The target is the membrane-bound, FAD-containing D-sorbitol dehydrogenase from Flavobacteriaceae, possibly just one domain of it.

Target sequence: METYQENLNVFLDLSVVLTDFSSYELQGTGQLEAYYSTIIDVIGESNMVEVLDAFTLAKTNANGNETELEKQIRIQLLSNDKLGPITRNIIKMWFIGNWYQLPNIWRETYGAYEKDETFVVSAIAYTEGLLWPTIGSHPPGAKAPGYATWIDAPQISKV

Starting minibinder: DAEEELMILFRQALEEIAEELVELVEEGEMSFEEAKEYFKEGAEALIELYRKRKRKIKEEEDDD

Folding the sequences together gives this model.
């Protein structure tokens, strides 16, 4: 109980930094526990603890400096061979509501969990991901024959 | 079906945008705040394309 709540709070704090949304906004999605449980299912508790410990180290090294914290997140998490792919997936999960299967090389190196597959975390995660409040979305409907050409994805502008 | 395929393509495009932005953050070229804003812009454009294509699919489904 206490360890779960403590780790959940650390995961929330990490998520604030990774997404640039407030704790209030993230908790307002109602997905915090669902995402935490999903990560445990797809990578195991031991690996999740490694992620949270790396974030705690990043905070310690940053010593309250916000710019240094982002630098430490890059060093301790994003650039780490094991923890980076997990962290990227956490970001994608918050914004999109999906878990994406970890790269084959990661799975070969660190262990393949059976539940580590690409999936929508839940119907609520689909509708309550951080992007979706702007959609006014309609769920997928009936079948149609169609000339389906997805021509262009938006380009990320250069800075 | 066509709507299911459209949703799959839409989600893949979102993931590709997110992956590119996270790479820029990792490399130090972008902050998390900047990545959030660019992601919102790219996703809004994708949502508009998705809605346009979904409406066209719905119109085609209404003939029997």
């Amino acid at each position: 109980m206490e360890t779960y709540q403590e780790n959940l709070n650390v995961f929330l704090d990490l998520s604030v930094v990774l997404t640039d949304f407030s704790s209030y906004e993230l908790q307002g999605t109602g997905q915090l526990e669902a995402y935490y449980s999903t990560i445990i299912d797809v990578i195991g508790e031991s690996n999740m603890v490694e992620v949270l410990d790396a974030f705690t180290l990043a905070k310690t090294n940053a010593n309250g400096n916000e710019t240094e914290l982002e630098k430490q997140i890059r060093i301790q998490l994003l650039s780490n061979d094991k923890l980076g792919p997990i962290t990227r997936n956490i970001i994608k999960m918050w914004f999109i509501g999906n878990w994406y299967q970890l790269p084959n090389i990661w799975r070969e190196t660190y262990g393949a969990y059976e539940k580590d597959e690409t999936f929508v975390v839940s119907a609520i995660a689909y509708t309550e991901g951080l992007l979706w409040p702007t959609i006014g979305s309609h769920p997928p409907g009936a079948k149609a024959p169609g000339y389906a050409t997805w021509i262009d994805a938006p380009q990320i502008s250069k800075v | 079906d066509a709507e299911e395929e459209l949703m799959i393509l839409f989600r893949q495009a979102l993931e590709e945008i997110a992956e590119e932005l996270v790479e820029l953050v990792e490399e130090g070229e972008m902050s998390f705040e900047e990545a959030k804003e660019y992601f919102k812009e790219g996703a809004e454009a994708l949502i508009e394309l998705y809605r346009k294509r979904k409406r066209k699919i719905k119109e085609e489904e209404d003939d029997d």

All structures and binding outcomes here are computed predictions, and none has been measured.

## Mutant 1: p.Glu19Val/p.Glu33Thr/p.Leu46Ile

The starting minibinder is the initial working design. Its Glu19, in helix 1, forms a salt bridge with target Lys92. In helix 2, Glu33 sits near the like-charged target Asp20, and Leu46 has no steady contact.

Predicted affinity falls sharply, and no reliable binding pose emerges. Valine cannot make the salt bridge, which may contribute, but the three mutations cannot be separated.

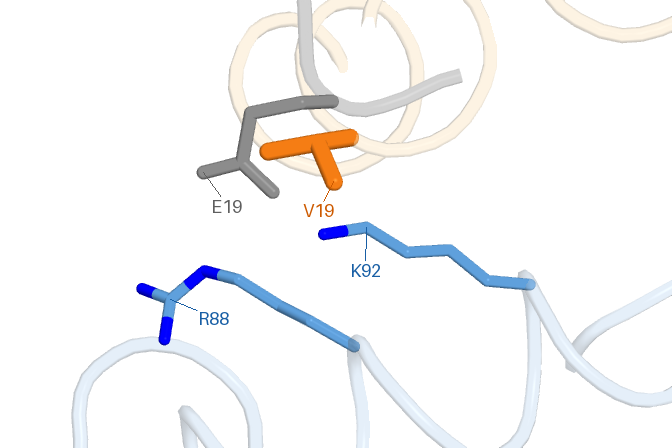
Binder p.Glu19Val overlaid on the earlier pose near target Arg88 and Lys92, with the old side chain gray, the new one orange and target residues blue. The close-ups each come from a single predicted structure, whose polar contacts are dashed; the description keeps to bonds found in a majority of the models.

## Mutant 2: p.Tyr38Phe

This removes the hydroxyl from binder Tyr38, a helix 2 residue with no consistent target contact.

The result is a large fall in predicted affinity. Phe38 makes no steady contact either, yet the binder shifts and its Phe32 loses target Val17. The contacts do not explain why.

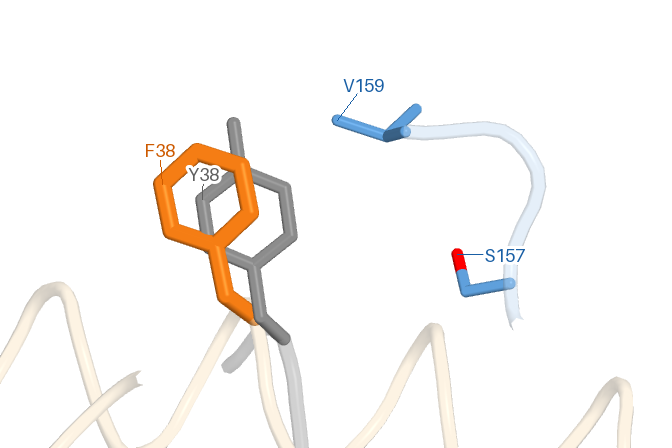
Binder p.Tyr38Phe with target Ser157 and Val159.

## Mutant 3: p.Leu14Ala

Binder Leu14, in helix 1, rests against target Leu131.

Shortening it sends predicted affinity far down. The binder repositions, Ala14 touches target Ile96 instead, and binder Lys36 loses target Phe95. A methyl group probably cannot fill the hydrophobic space that leucine occupies.

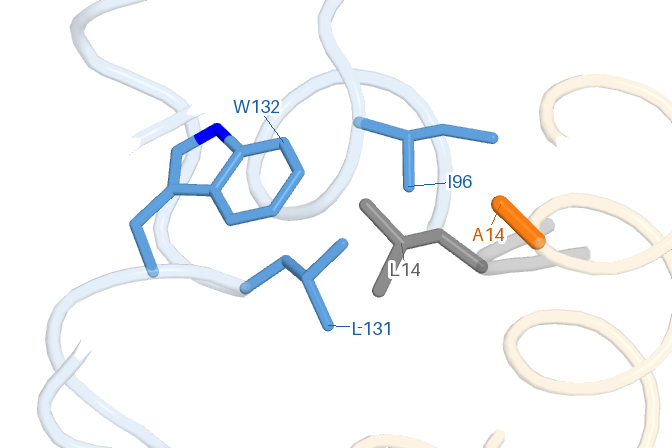
Binder p.Leu14Ala with target Ile96, Leu131 and Trp132.

## Mutant 4: p.Arg11Met

Binder Arg11 lies against target Tyr126 from helix 1.

Predicted affinity rises, so Met11 enters the working design. It keeps the Tyr126 contact, while binder Glu19 gains a salt bridge to target Arg88. Methionine likely suits the aromatic ring because it offers a long, flexible surface without a charge that needs water or a partner.

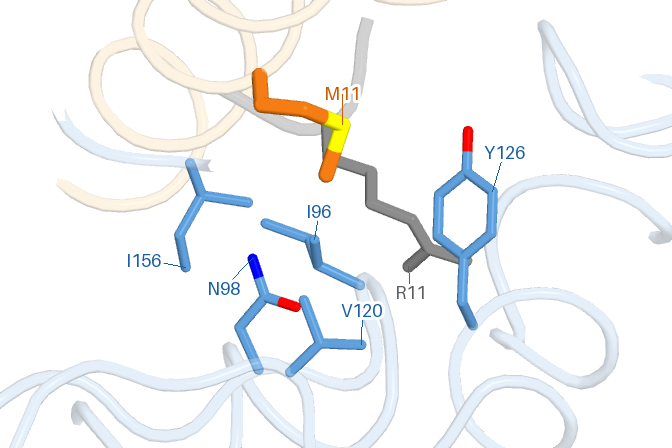
Binder p.Arg11Met with target Tyr126, Ile96 and their neighbors.

## Mutant 5: p.Lys36Leu

From helix 2, binder Lys36 makes a salt bridge to target Asp20 and a hydrogen bond to its backbone. It also lies against target Asp20, Phe21 and Phe95.

With leucine there, predicted affinity falls steeply and the binder cannot be placed with confidence. Leucine is hydrophobic, like the lysine's stem, but lacks the amino group, so losing the polar bonds is the likely cause.

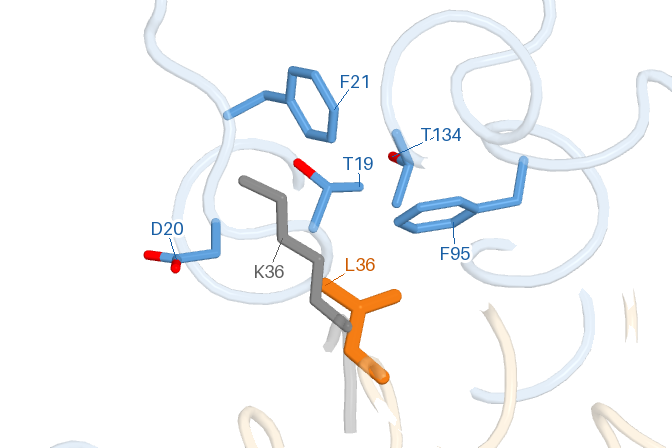
Binder p.Lys36Leu with target Asp20, Phe21 and Phe95.

## Mutant 6: p.Gln12Asp/p.Lys36Leu/p.Glu44Lys

Binder Gln12, in helix 1, has no regular partner. In helix 2, Lys36 bonds to target Asp20 and Glu44 leans on target Ile135.

This combination brings a large fall in predicted affinity. Among target residues, Leu36 retains only Phe95, while Asp12 just grazes Ser157 and Lys44 grazes Ile135. Binder Val22 and Phe32 also lose target Ile91 and Val17, respectively. Since p.Lys36Leu is damaging alone, little can be concluded about the other two.

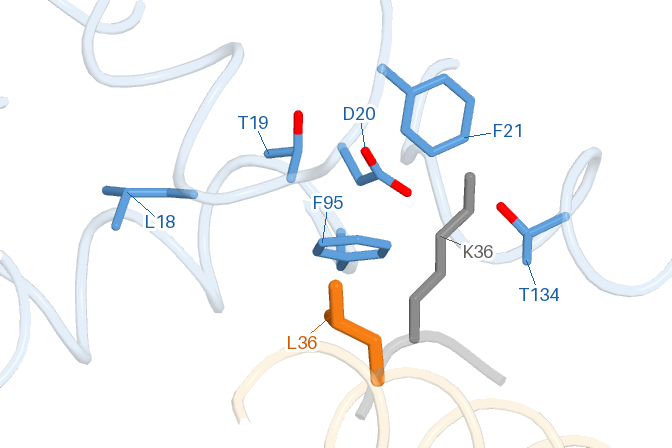
Binder p.Lys36Leu with target Leu18, Asp20, Phe21 and Phe95.

## Mutant 7: p.Ile8Leu/p.Gln12Ala/p.Leu14Pro

All three sit in binder helix 1. Ile8 brushes target Gln155, Gln12 has no steady contact, and Leu14 now touches both target Ile96 and Leu131.

Predicted affinity falls a long way, leaving no trustworthy pose. Proline is a plausible suspect, though untested alone: like alanine, it removes leucine's reach, and it also interrupts helical hydrogen bonding.

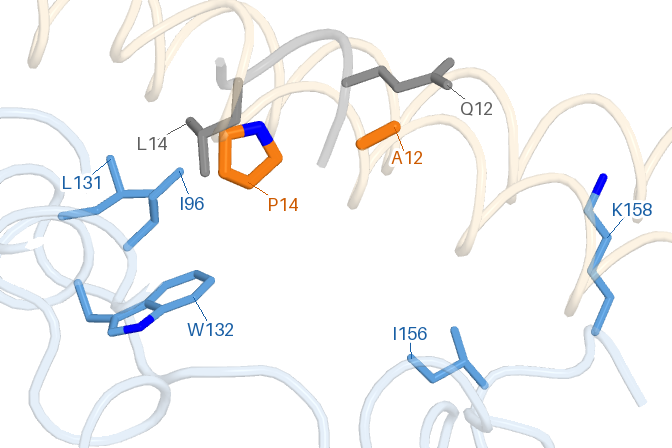
Binder p.Leu14Pro and p.Gln12Ala with target Ile96, Leu131, Ile156 and Lys158.

## Mutant 8: p.Ser31Glu/p.Tyr50Arg

Binder Ser31, in the loop between the helices, lightly touches target Glu70 and Arg74. Tyr50, in helix 2, sits against target Pro140.

Here predicted affinity falls heavily, and the placement is uncertain. Aromatic rings pair well with proline, so arginine may be a poor substitute. Glu31 could also be repelled by target Glu70, and either explanation may apply.

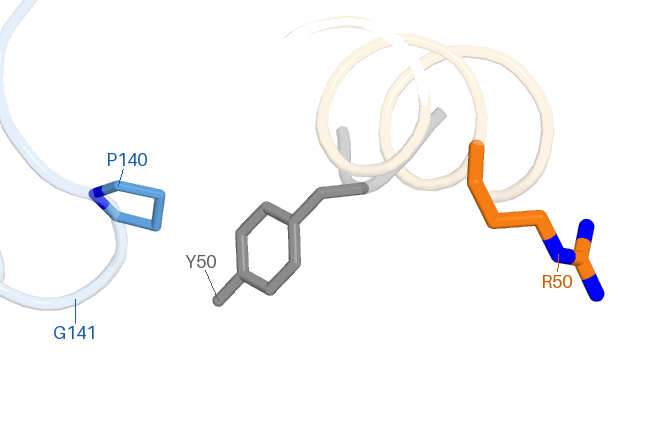
Binder p.Tyr50Arg overlaid on the earlier pose beside target Pro140 and Gly141.

## Mutant 9: p.Glu15Leu

Binder Glu15, in helix 1, contacts target Tyr100 and Lys92, forming a salt bridge with the lysine.

This one mutation makes predicted affinity fall sharply, with no dependable pose. Leucine offers similar bulk but no charge, which suggests that the pairing with target Lys92 matters.

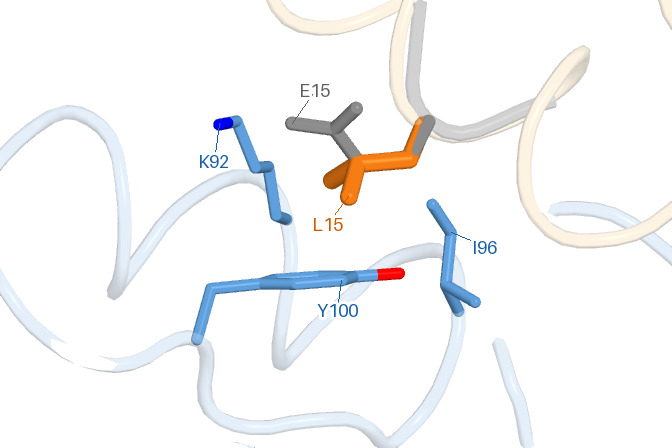
Binder p.Glu15Leu overlaid on the earlier pose near target Lys92, Ile96 and Tyr100.

## Mutant 10: p.Glu19Asp/p.Glu26Lys

Both are in binder helix 1. Glu19 forms salt bridges to target Arg88 and Lys92, while Glu26 pairs with Arg88 and lies on target Leu78.

Predicted affinity rises, and the working design takes both mutations. Asp19 keeps its salt bridges and adds a hydrogen bond involving backbone with target Arg88, which also gains binder Glu23 as a charge partner. Lys26 still covers target Leu78 but puts a positive charge near Arg88. The rearranged acidic network may outweigh that repulsion, although neither mutation is tested separately.

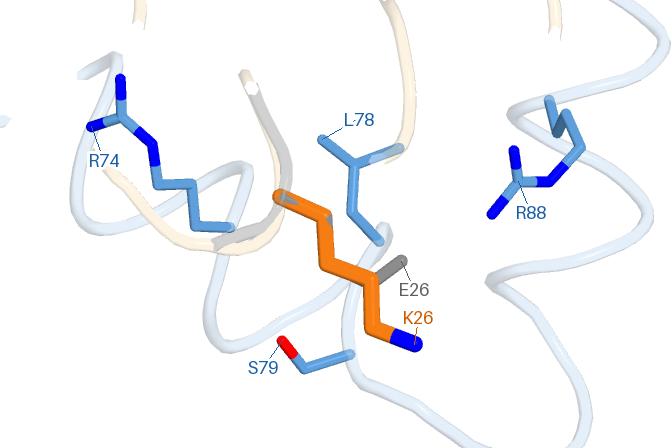
Binder p.Glu26Lys with target Arg74, Leu78, Ser79 and Arg88.

## Mutant 11: p.Met7Phe/p.Ile8Lys/p.Lys36Leu

In binder helix 1, Met7 touches target Pro140 and Pro154, and Ile8 skims target Gln155. Lys36 still ties helix 2 to target Asp20.

A steep fall in predicted affinity follows, without a credible pose. Losing the lysine's bonds could be enough to explain it, so the effects of Phe7 and Lys8 remain unknown.

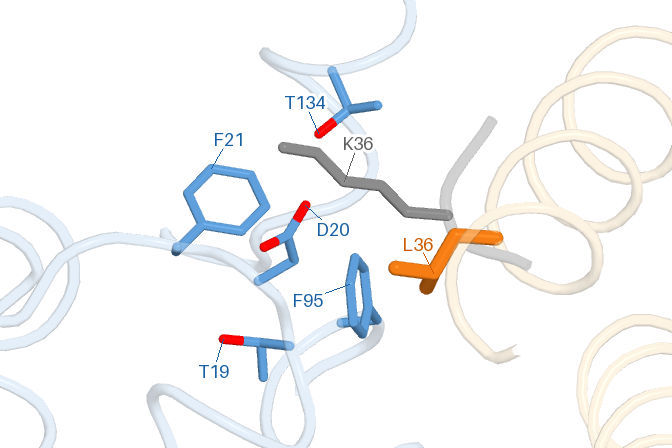
Binder p.Lys36Leu with target Thr19, Asp20, Phe21 and Phe95.

## Mutant 12: p.Ala18Gly/p.Phe32Met/p.Arg51Asn

Binder Ala18, in helix 1, touches target Lys92. In helix 2, Phe32 nestles among target Val17, Leu18, Glu70, Ile73 and Leu78, and Arg51 hydrogen-bonds to target Ser137.

Predicted affinity falls far below that of the working design, and no pose is convincing. Each mutation could contribute: glycine destabilizes helices, methionine lacks the flat ring, and asparagine has less reach than arginine.

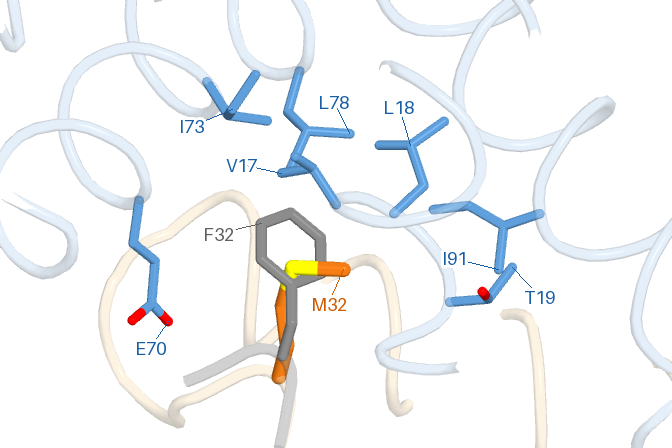
Binder p.Phe32Met with target Val17, Leu18, Glu70, Ile73 and Leu78.

## Mutant 13: p.Lys36Leu

This mutation returns alone, now on the design carrying Asp19 and Lys26. Binder Lys36 has the same bonds to target Asp20 and contacts with target Phe21 and Phe95.

Again predicted affinity falls sharply. This time a pose is available, with Leu36 keeping only target Phe95. Binder Met11 gains target Ile96 and Lys26 gains target Ser79, but binder Val22, Met30 and Phe32 lose their links to target Ile91, Arg74 and Val17, respectively. The lysine appears to help seat this whole end of the binder.

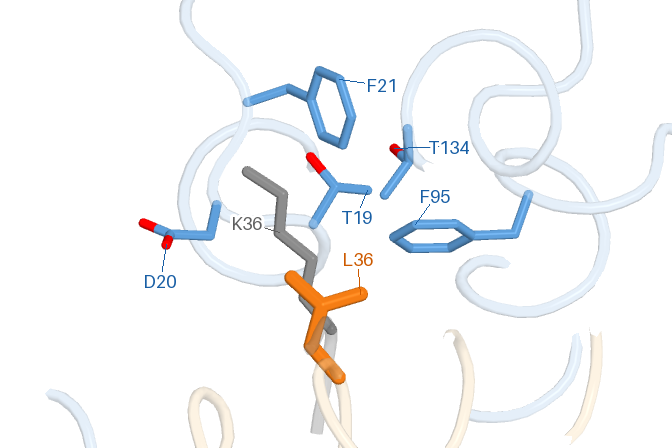
Binder p.Lys36Leu with target Asp20, Phe21, Phe95 and Thr134.

## Mutant 14: p.Phe10Gln/p.Lys26Arg/p.Phe32Trp

In binder helix 1, Phe10 contacts target Trp132 and Pro140, and Lys26 lies on target Leu78 near Arg88. Phe32, in helix 2, occupies the pocket around target Val17 and Ile73.

The fall in predicted affinity is large, and the binding position is unresolved. Glutamine gives up aromatic packing, arginine retains the like charge near target Arg88, and tryptophan may crowd the pocket. Their shares are unknown.

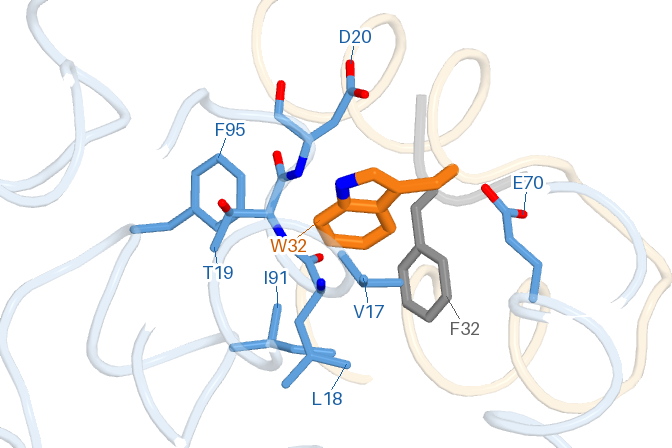
Binder p.Phe32Trp overlaid on the earlier pose near target Val17, Leu18, Glu70 and Ile91.

## Mutant 15: p.Phe10Asn/p.Val25Ala/p.Lys26Thr

Along binder helix 1, Phe10 meets target Trp132 and Pro140, Val25 hydrogen-bonds through its backbone to target Arg74, and Lys26 covers target Leu78.

Predicted affinity falls substantially. Ala25 keeps the backbone bond and Thr26 keeps target Leu78, but Asn10 only brushes target Tyr126. Some packing appears elsewhere, including binder Leu21 on target Phe95, while binder Glu15 loses target Lys92 and Asp19 loses its hydrogen bond to target Arg88. Removing the ring at binder position 10 is a reasonable suspect, consistent with mutant 14 but never isolated.

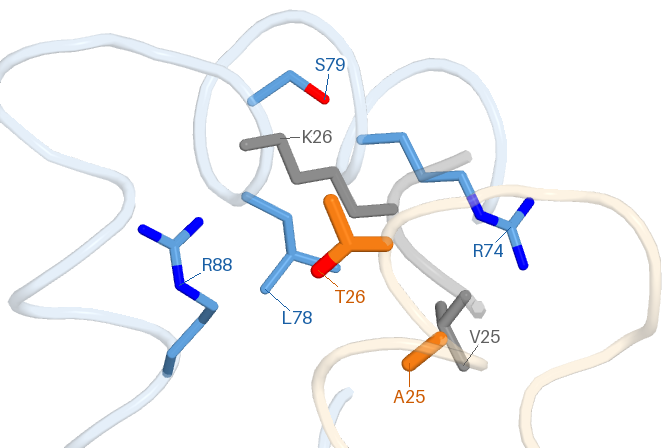
Binder p.Lys26Thr and p.Val25Ala with target Arg74, Leu78, Ser79 and Arg88.

## Mutant 16: p.Ala18Leu/p.Val22Ile/p.Ile47Phe

In binder helix 1, Ala18 touches target Lys92, and Val22 touches target Arg88 and Ile91. Ile47, in helix 2, rests on target Trp132.

Together these make predicted affinity rise, and all three join the working design. Leu18 reaches target Ile91, Lys92, Phe95 and Ile96, Ile22 keeps valine's partners, and Phe47 spreads across target Trp132, Ile135, Ser137 and Pro140.

The pose adjusts, bringing binder Met7 onto target Tyr126 and Trp132, and Glu15 onto target Ile96. Binder Phe10, Leu14 and Lys36 release target Pro140, Ile96 and Phe95, respectively. Fuller hydrophobic packing probably explains the gain, though no single mutation can be credited.

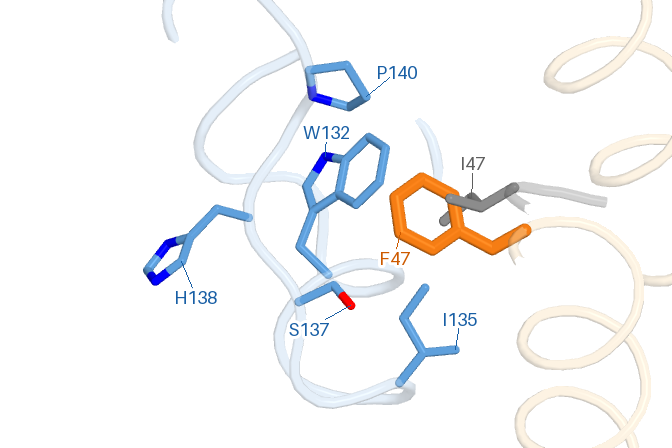
Binder p.Ile47Phe with target Trp132, Ile135, Ser137 and Pro140.

## Mutant 17: p.Glu16Tyr

Binder Glu16, in helix 1, has no lasting target contact.

Predicted affinity is essentially unchanged, so the working design keeps glutamate. Tyr16 finds no steady partner either, which probably explains why the added ring makes so little difference.

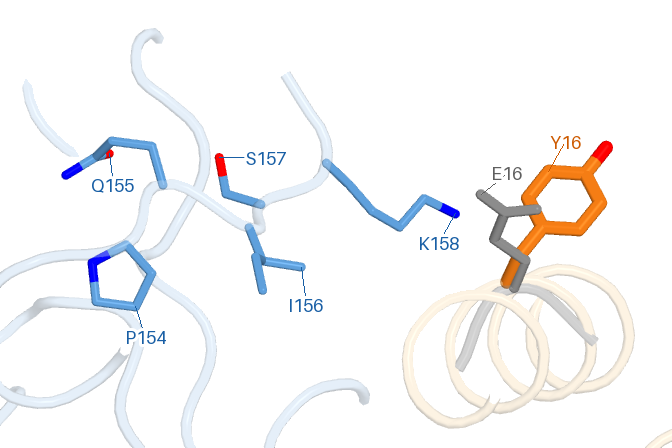
Binder p.Glu16Tyr with target Pro154 through Lys158.

## What the predictions favor

The best design is mutant 16, carrying p.Arg11Met/p.Ala18Leu/p.Glu19Asp/p.Val22Ile/p.Glu26Lys/p.Ile47Phe. Its interface is confidently modelled, and its predicted affinity is far above the starting design's.

Final sequence: DAEEELMILFMQALEEILDELIELVKEGEMSFEEAKEYFKEGAEALFELYRKRKRKIKEEEDDD

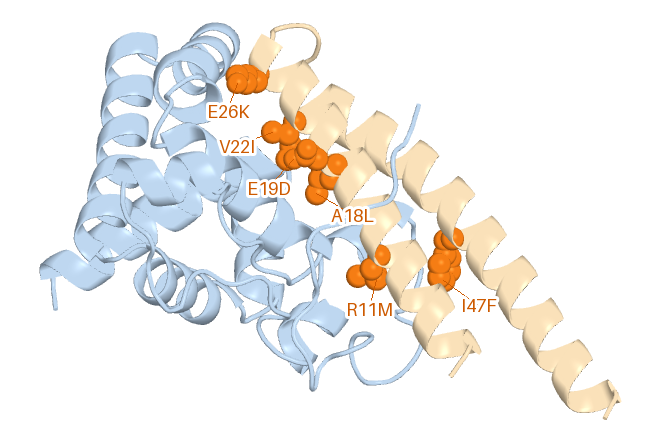
The final complex, with the target pale blue, the binder pale orange and side chains that differ from the start as orange spheres.

The predictions favor substantial hydrophobic side chains on the binder's contact face. Single mutations support Met11 on target Tyr126 and Leu14 on target Leu131. Combined mutations point to Leu18 and Ile22 around target Ile91, and to aromatic rings elsewhere: Phe10 and Phe47 at target Trp132, Tyr50 at target Pro140, and Phe32 by target Val17 and Ile73.

Around this packing, they favor complementary charges. Binder Lys36 is the best supported, bonding to target Asp20, followed by Glu15 opposite target Lys92. Binder Asp19 and Glu23 supply acidic partners for target Arg88.

Avoid replacing binder Lys36 or Glu15 with leucine, shrinking Leu14, or putting polar residues at position 10. Residues without target contacts also deserve care: binder position 16 tolerates tyrosine, but merely removing the hydroxyl of Tyr38 greatly lowers predicted affinity.